Side-chain requirements of a nanobody directed at molybdopterin adenylyltransferase

The target was molybdopterin adenylyltransferase from Actinomycetales, possibly a single domain of the full protein. Its site comprised a largely hydrophobic strand and flanking helices bearing both nonpolar and charged side chains. The binder was a 124-residue nanobody, numbered here sequentially rather than by an antibody scheme. All structures and binding effects described here were computed, not measured.

Target sequence: MSVAAIPESADILETEIRDALGAGARFILVLGGSGFGVGNYAPEVVRSLVEVEIPGIAEQIRAHGLTNTPLSGLSREVVGVTARDSSGALLVSSPGSRGGALDTLEVVTPLLGAIFHQLDEER

Starting nanobody sequence: DVQLVESGGGLVHPGGSLRLSCAASGRTDNIADVGWFRQAPGKDREFVAAISFILDSTYYADSVQGRFTISRDNDKNSVYLQMNSLKPEDTAVYYCAARNLIIFNFPPGTFAYWGRGTQVTVSS

Modelled complex:
């Protein structure tokens, strides 16, 4: 069994996220690429960059989207933090549509204070 | 897989105006932000203005606030920078850039796609 090469578009996305982290971004929402079809690698890229997944937030995003469309269940969002302390950033994969992105922000924005308080409180 | 092409640069006298255009093609449906950056000779690229397609909001560097206006035309997949009251200090190569990320600020390193740039020269 051979390991398939990572597609170039996934490498570009990873570089984009790593550059944003290096520039000090602590909350990064990745727009698009969260379905199951060809070219949808954002969940895999985000999963590879987080140290700890927070699957409950992803569940909240999909549940919120279900109030608008049953298609919300087809999305493969991943939510997690890149580290367990004040160096950590929150990464969120999001549906590519404007509506999906706004739904994601609506769920995540109220949680940001608690998430960063916990990361920054680490001793 | 996103291509950006700038146009509208040129030579203008101080106090004049120019309108820059950025045409996007390729896989443009997931673009979150489009920004304008500029680079004068011997200096780092600096942020000029940005528009968020998701938040429907615009952002400006302090040095251009009130003089420049960023806008978009969804029908033509284009973003514009209207530059009024131009000063010699605005002389630079202007770049259009795009990213698929929503984040708090606009460092050049967070933009994945860049145009080749268009020269703006403000001189007597």
């Amino acid at each position: 069994m051979s390991v398939a090469a990572i597609p170039e578009s996934a490498d570009i996305l990873e570089t984009e996220i790593r550059d944003a982290l290096g520039a000090g971004a602590r909350f990064i929402l990745v727009l698009g690429g969260s379905g199951f079809g060809v070219g949808n690698y954002a969940p895999e890229v985000v999963r590879s960059l987080v140290e700890v997944e927070i699957p409950g937030i992803a569940e909240q995003i999909r549940a919120h989207g279900l109030t608008n469309t049953p298609l919300s269940g087809l999305s493969r969002e991943v939510v997690g933090v890149t580290a367990r302390d004040s160096s950590g950033a929150l990464l969120v994969s999001s549906p590519g549509s404007r509506g999906g992105a706004l739904d994601t922000l609506e769920v995540v924005t109220p949680l940001l204070g608690a998430i960063f308080h916990q990361l920054d409180e680490e001793r | 897989d996103v291509q950006l092409v700038e146009s509208g640069g040129g030579l203008v006298h101080p106090g004049g105006s120019l309108r820059l255009s950025c045409a996007a093609s390729g896989r443009t449906d997931n673009i979150a932000d489009v920004g304008w950056f500029r680079q004068a000779p011997g200096k780092d690229r600096e942020f000029v203005a940005a528009i968020s397609f998701i938040l429907d909001s615009t952002y400006y560097a302090d040095s251009v606030q009130g003089r420049f206006t960023i806008s978009r035309d969804n029908d033509k997949n284009s973003v514009y920078l209207q530059m009024n009251s131009l000063k010699p200090e605005d002389t630079a190569v202007y770049y259009c850039a795009a990213r698929n990320l929503i984040i708090f600020n606009f460092p050049p390193g967070t933009f994945a796609y860049w145009g080749r740039g268009t020269q703006v020269t403000v001189s007597s």

In the starting model, the binder's CDR3 lay along the target strand, where binder Asn100 and Ile102 made backbone hydrogen bonds with target Leu31 and Leu29, respectively. CDR1 also touched the end of this strand. From CDR2, Ile54 rested against target Leu31, Arg98, Ala101 and Leu102, and Asp56 formed a salt bridge with target Arg98. Each round tested a substitution in the current lead, initially this starting design.

In the first round, the binder was altered by R99F in CDR3, and its predicted grip on the target was greatly loosened. Binder Arg99 had only grazed target Glu16, yet the phenylalanine variant could not be placed reliably. So marginal a contact did not explain the loss, although the positive charge may have suited the acidic neighbor.

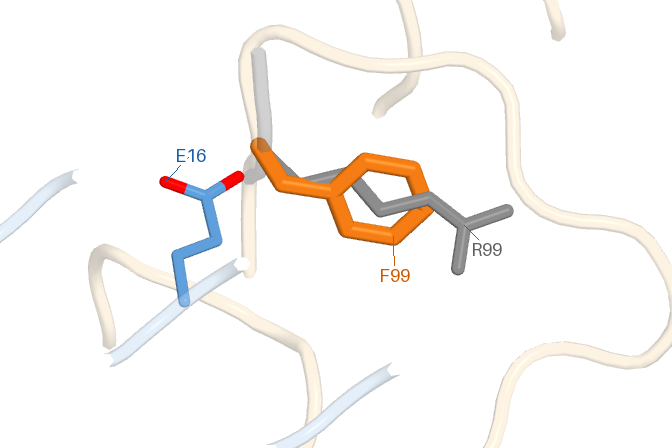
R99F near target Glu16, with the variant laid onto the earlier pose; in all close-ups the old side chain is gray, the new one orange and target residues blue. Only one of the repeated predictions is pictured each time, with dashes for its possible hydrogen bonds; the text goes by what most predictions agree on, which may be fewer bonds.

The outcome of L101Y, also in CDR3, was a large predicted loss of binding. Binder Leu101 had nestled between Glu16 and Ile17 of the target helix and Ile28 and Val30 of the strand. With tyrosine, no dependable binding arrangement emerged, suggesting that this mostly nonpolar recess could not accommodate a long, hydroxyl-bearing ring.

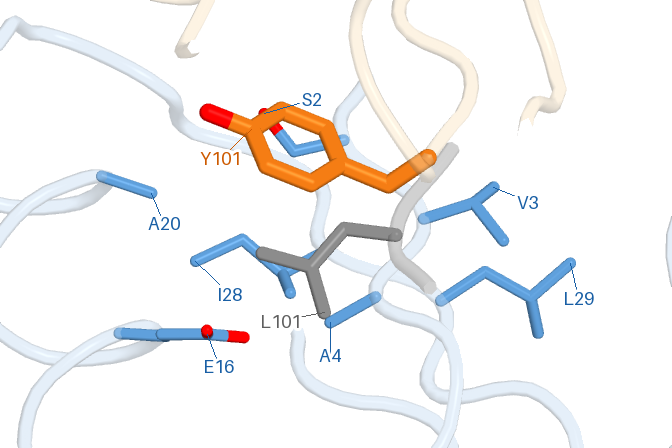
L101Y with target residues including Glu16, Ala20, Ile28 and Leu29.

Put simply, I103M in CDR3 made the binder stick more tightly in the prediction. Isoleucine had lain against target Ala25 and Ile28, whereas methionine reached target Ala20, and binder Leu101 lost contact with target Ile17. The flexible, unbranched chain may have fitted the helix surface better, though the contacts alone showed no obvious advantage. This variant became the current lead.

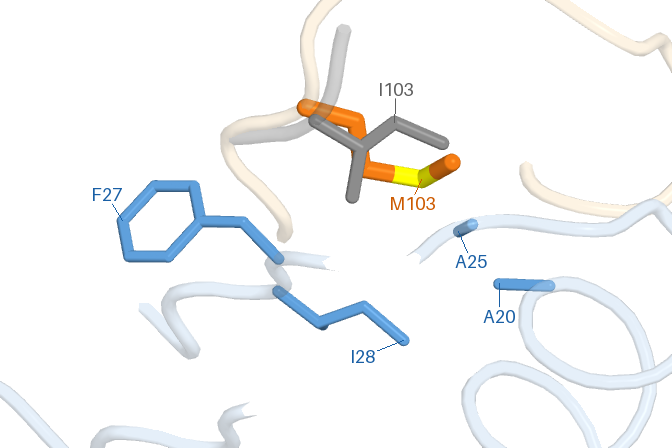
I103M with target Ala20, Ala25, Phe27 and Ile28.

A32K, in CDR1, was predicted to be strongly unfavorable for binding. Binder Ala32 had sat against target Leu31, and the lysine variant had no well-defined position on the target. A long, charged side chain was probably ill suited to a close hydrophobic contact previously made by a methyl group.

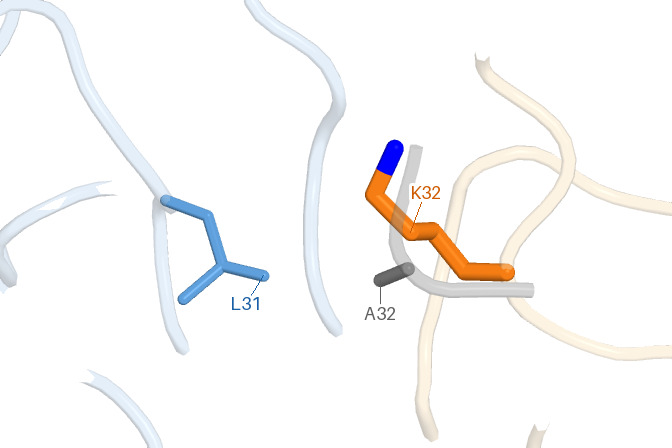
A32K beside target Leu31.

The current lead was next altered by I102F in CDR3, which tightened its modelled grip. Phenylalanine kept the backbone hydrogen bond and side-chain contact with target Leu29 and extended to target Phe27 and Leu105, plausibly filling a hydrophobic space between strand and helix. Elsewhere, binder Asn30 met target Leu31, and binder Leu101 regained target Ile17. Binder Asn100 lost its backbone bond with target Leu31, while binder Ile54 and Pro107 drew away from target Arg98 and Ala23, respectively. I102F was carried forward alongside I103M.

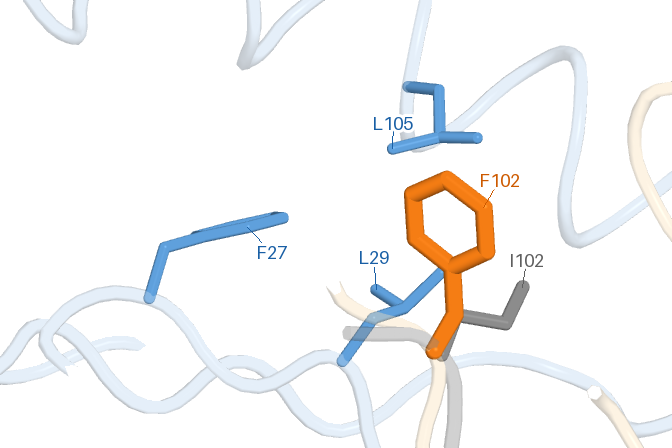
I102F with target Phe27, Leu29 and Leu105.

The outcome of Y113T, at the end of CDR3, was a loss of computed binding. Tyrosine had brushed target Ile12 and Glu16, whereas threonine made no lasting contact. Binder Asn100 exchanged its hydrogen bond to target Glu16 for the backbone bond with target Leu31, and binder Phe104 reached target Leu112. These shifts suggested that the tyrosine helped to position the loop.

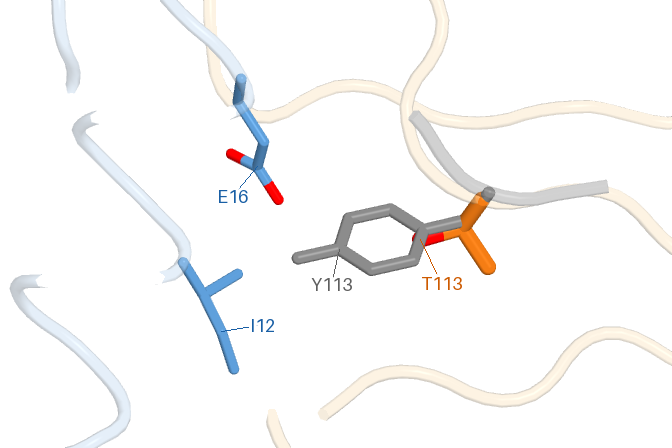
Y113T with target Ile12 and Glu16.

With L101S, the binder was expected to stick far less tightly. The leucine's contacts with target Glu16, Ile17, Ile28 and Val30 gave way to a complex that could not be modelled with confidence. Small, polar serine presumably left the recess empty; together with the tyrosine result, this pointed to a need for both suitable size and nonpolar character.

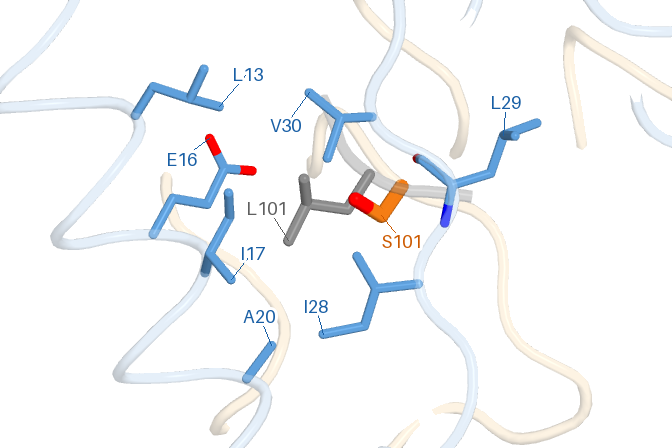
L101S laid onto the earlier pose, with target residues including Glu16, Ile17, Ile28 and Val30.

F102L was highly unfavorable for predicted binding. Leucine preserved both interactions with target Leu29 but fell short of target Phe27 and Leu105. Several surrounding contacts reverted to those seen with isoleucine, and binder Asn100 lost its hydrogen bond to target Glu16. Hydrophobicity alone was apparently insufficient, since neither aliphatic residue matched the reach of the ring.

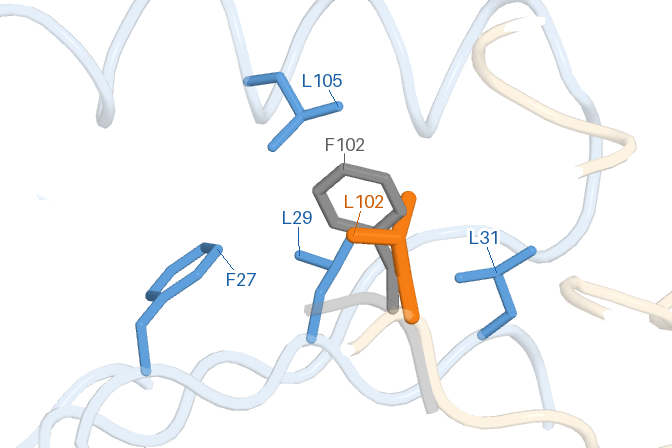
F102L with target Phe27, Leu29, Leu31 and Leu105.

When the binder was altered by R99S, its computed grip was loosened. Serine formed a hydrogen bond to target Glu16, which arginine had scarcely touched, and binder Phe53 and Asn100 gained backbone-mediated bonds to target Arg98 and Leu31, respectively. However, binder Arg72 came close to the like-charged target Arg98. That repulsion may have contributed, and both replacements of binder Arg99 had removed a positive charge near target Glu16. Additional hydrogen bonds thus did not guarantee a better design.

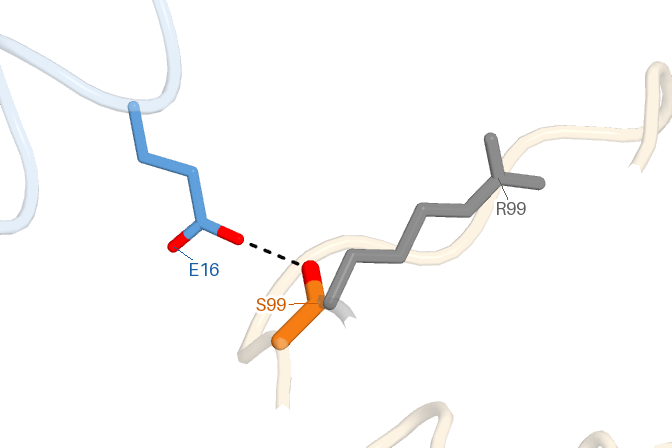
R99S beside target Glu16.

The outcome of F102S was a steep fall in predicted binding. The ring that had spanned target Phe27, Leu29 and Leu105 was gone, and no credible complex was obtained. Serine could in principle still form the backbone hydrogen bond, so the result implicated the loss of nonpolar bulk.

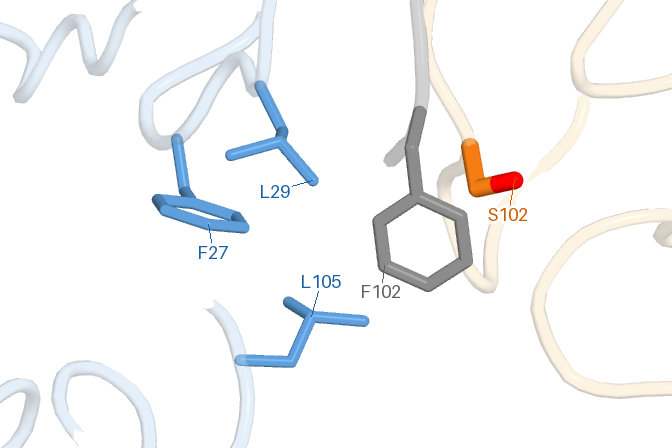
F102S laid onto the earlier pose, with target Phe27, Leu29 and Leu105.

N100T, in CDR3, made the binder stick more tightly in the model. Asparagine's hydrogen bond to target Glu16 had involved the backbone, whereas threonine bonded to that residue through its side chain. A compact hydroxyl donor plausibly suited the carboxylate, and the gain came even though binder Asn30 and Ala32 lost contact with target Leu31. N100T joined I103M and I102F in the current lead.

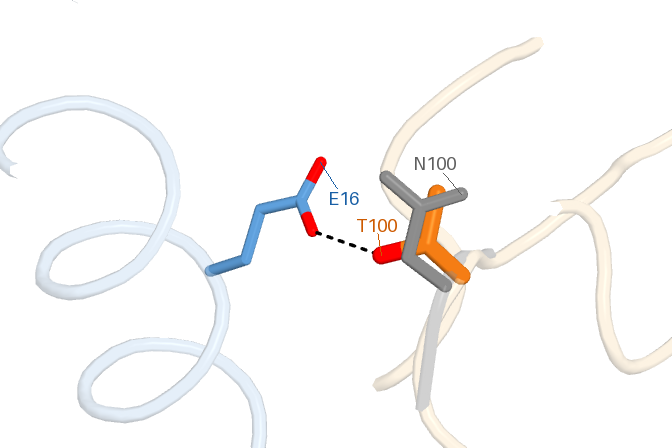
N100T beside target Glu16.

F104I, in CDR3, was markedly unfavorable for computed binding. Binder Phe104 had leaned against target Phe27, and the isoleucine variant found no trustworthy placement. The shorter, branched side chain probably could not reproduce the contact between the aromatic rings.

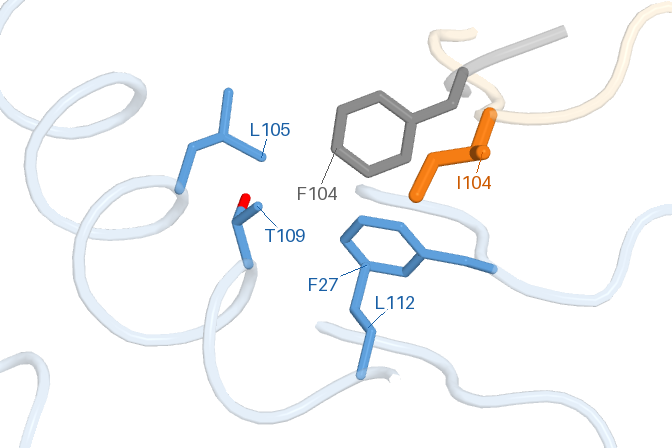
F104I with target Phe27, Leu105, Thr109 and Leu112.

The binder was then altered by T100F, which weakened its predicted hold. Phenylalanine could not make threonine's hydrogen bond to target Glu16 and only skimmed that residue and target Leu29 and Leu31. Binder Asn30, Ala32 and Phe53 gained interactions with target Gly96, Leu31 and Arg98, respectively, but these apparently did not make up for the lost polar contact.

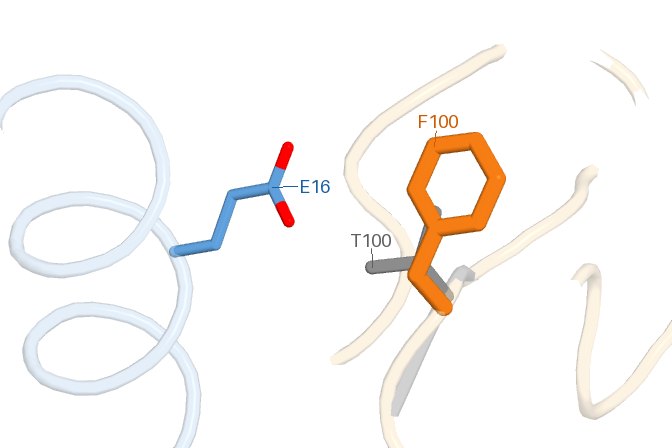
T100F beside target Glu16.

The outcome of L101F was a large loss of modelled binding. The ring retained target Glu16 and Ile28 and touched Ala20, but no longer reached Ile17 or Val30. Binder Phe102 lost target Phe27, binder Met103 moved from target Ala20 to Ala25, and in CDR2 Ile54 left target Ala101 as Leu55 met target Leu105. Since phenylalanine lacks tyrosine's hydroxyl, the ring itself appeared to fit poorly and to displace its neighbors.

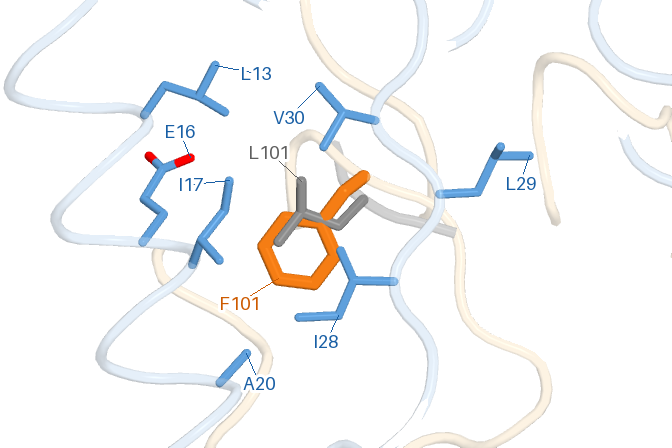
L101F with target residues including Glu16, Ile17, Ala20, Ile28 and Val30.

T100E was predicted to make the binder stick much less tightly. Threonine had hydrogen-bonded to target Glu16, whereas the glutamate variant settled into no convincing arrangement. Replacing a donor with a negative charge beside another carboxylate most likely introduced repulsion.

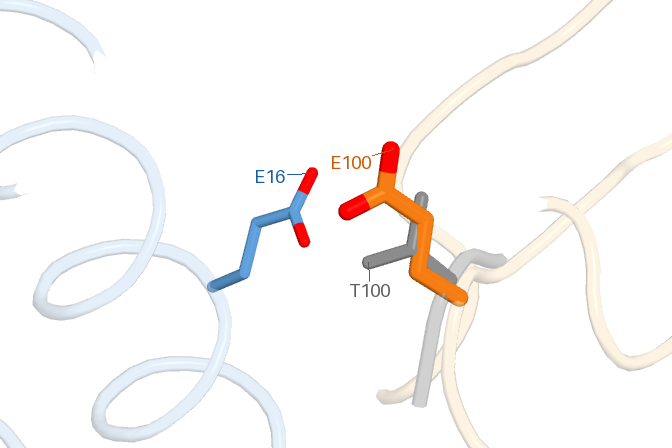
T100E laid onto the earlier pose, beside target Glu16.

F104W was severely unfavorable for predicted binding. Tryptophan preserved the aromatic character of the residue that had met target Phe27, yet the way this variant bound remained uncertain. Taken with the isoleucine result, this suggested a space that suited the size and shape of a phenyl ring.

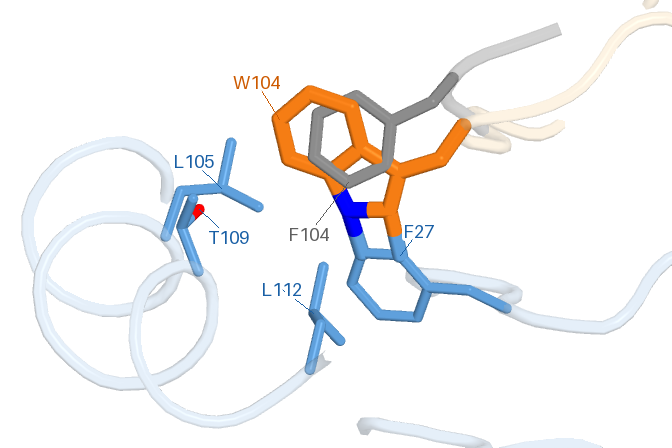
F104W with target Phe27, Leu105, Thr109 and Leu112.

The best design overall carried N100T, I102F and I103M. It was predicted to bind far better than the starting nanobody, and its interface was modelled with confidence.

Final nanobody sequence: DVQLVESGGGLVHPGGSLRLSCAASGRTDNIADVGWFRQAPGKDREFVAAISFILDSTYYADSVQGRFTISRDNDKNSVYLQMNSLKPEDTAVYYCAARTLFMFNFPPGTFAYWGRGTQVTVSS

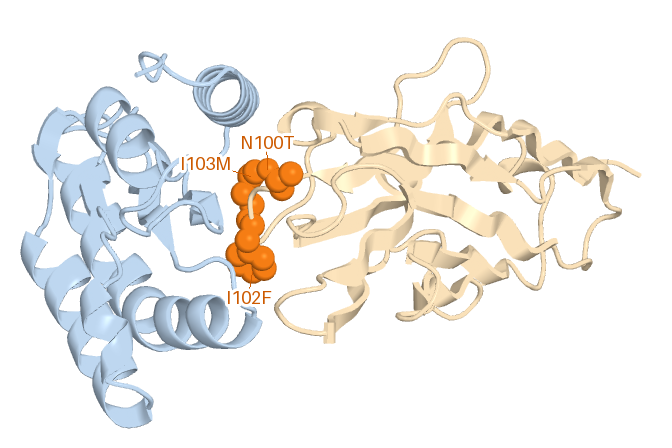
The final complex, with the target in pale blue, the binder in pale orange and side chains that differ from the start as orange spheres.

Taken together, the predictions favored an interface carried by binder positions 100 to 104, with a distinct requirement at each. Position 100 was best served by a small hydrogen-bond donor, threonine, facing target Glu16. Position 101 called for leucine in the recess lined by target Glu16, Ile17, Ile28 and Val30. At 102, phenylalanine combined a backbone bond to target Leu29 with side-chain contacts extending to target Phe27 and Leu105. Flexible methionine was preferred at 103, where it finally lay against target Ala20 and Ile28, and phenylalanine at 104, against target Phe27. The binder's Ile54 contacts and the salt bridge from its Asp56 to target Arg98 persisted, although neither position was varied.

The predictions also favored keeping binder Arg99 and Tyr113, despite their faint contacts, and alanine rather than lysine at binder position 32. The changes to avoid in the binder were an acidic or bulky nonpolar residue at 100, an aromatic or small polar residue at 101, a smaller side chain at 102, and either a branched aliphatic residue or a larger ring at 104.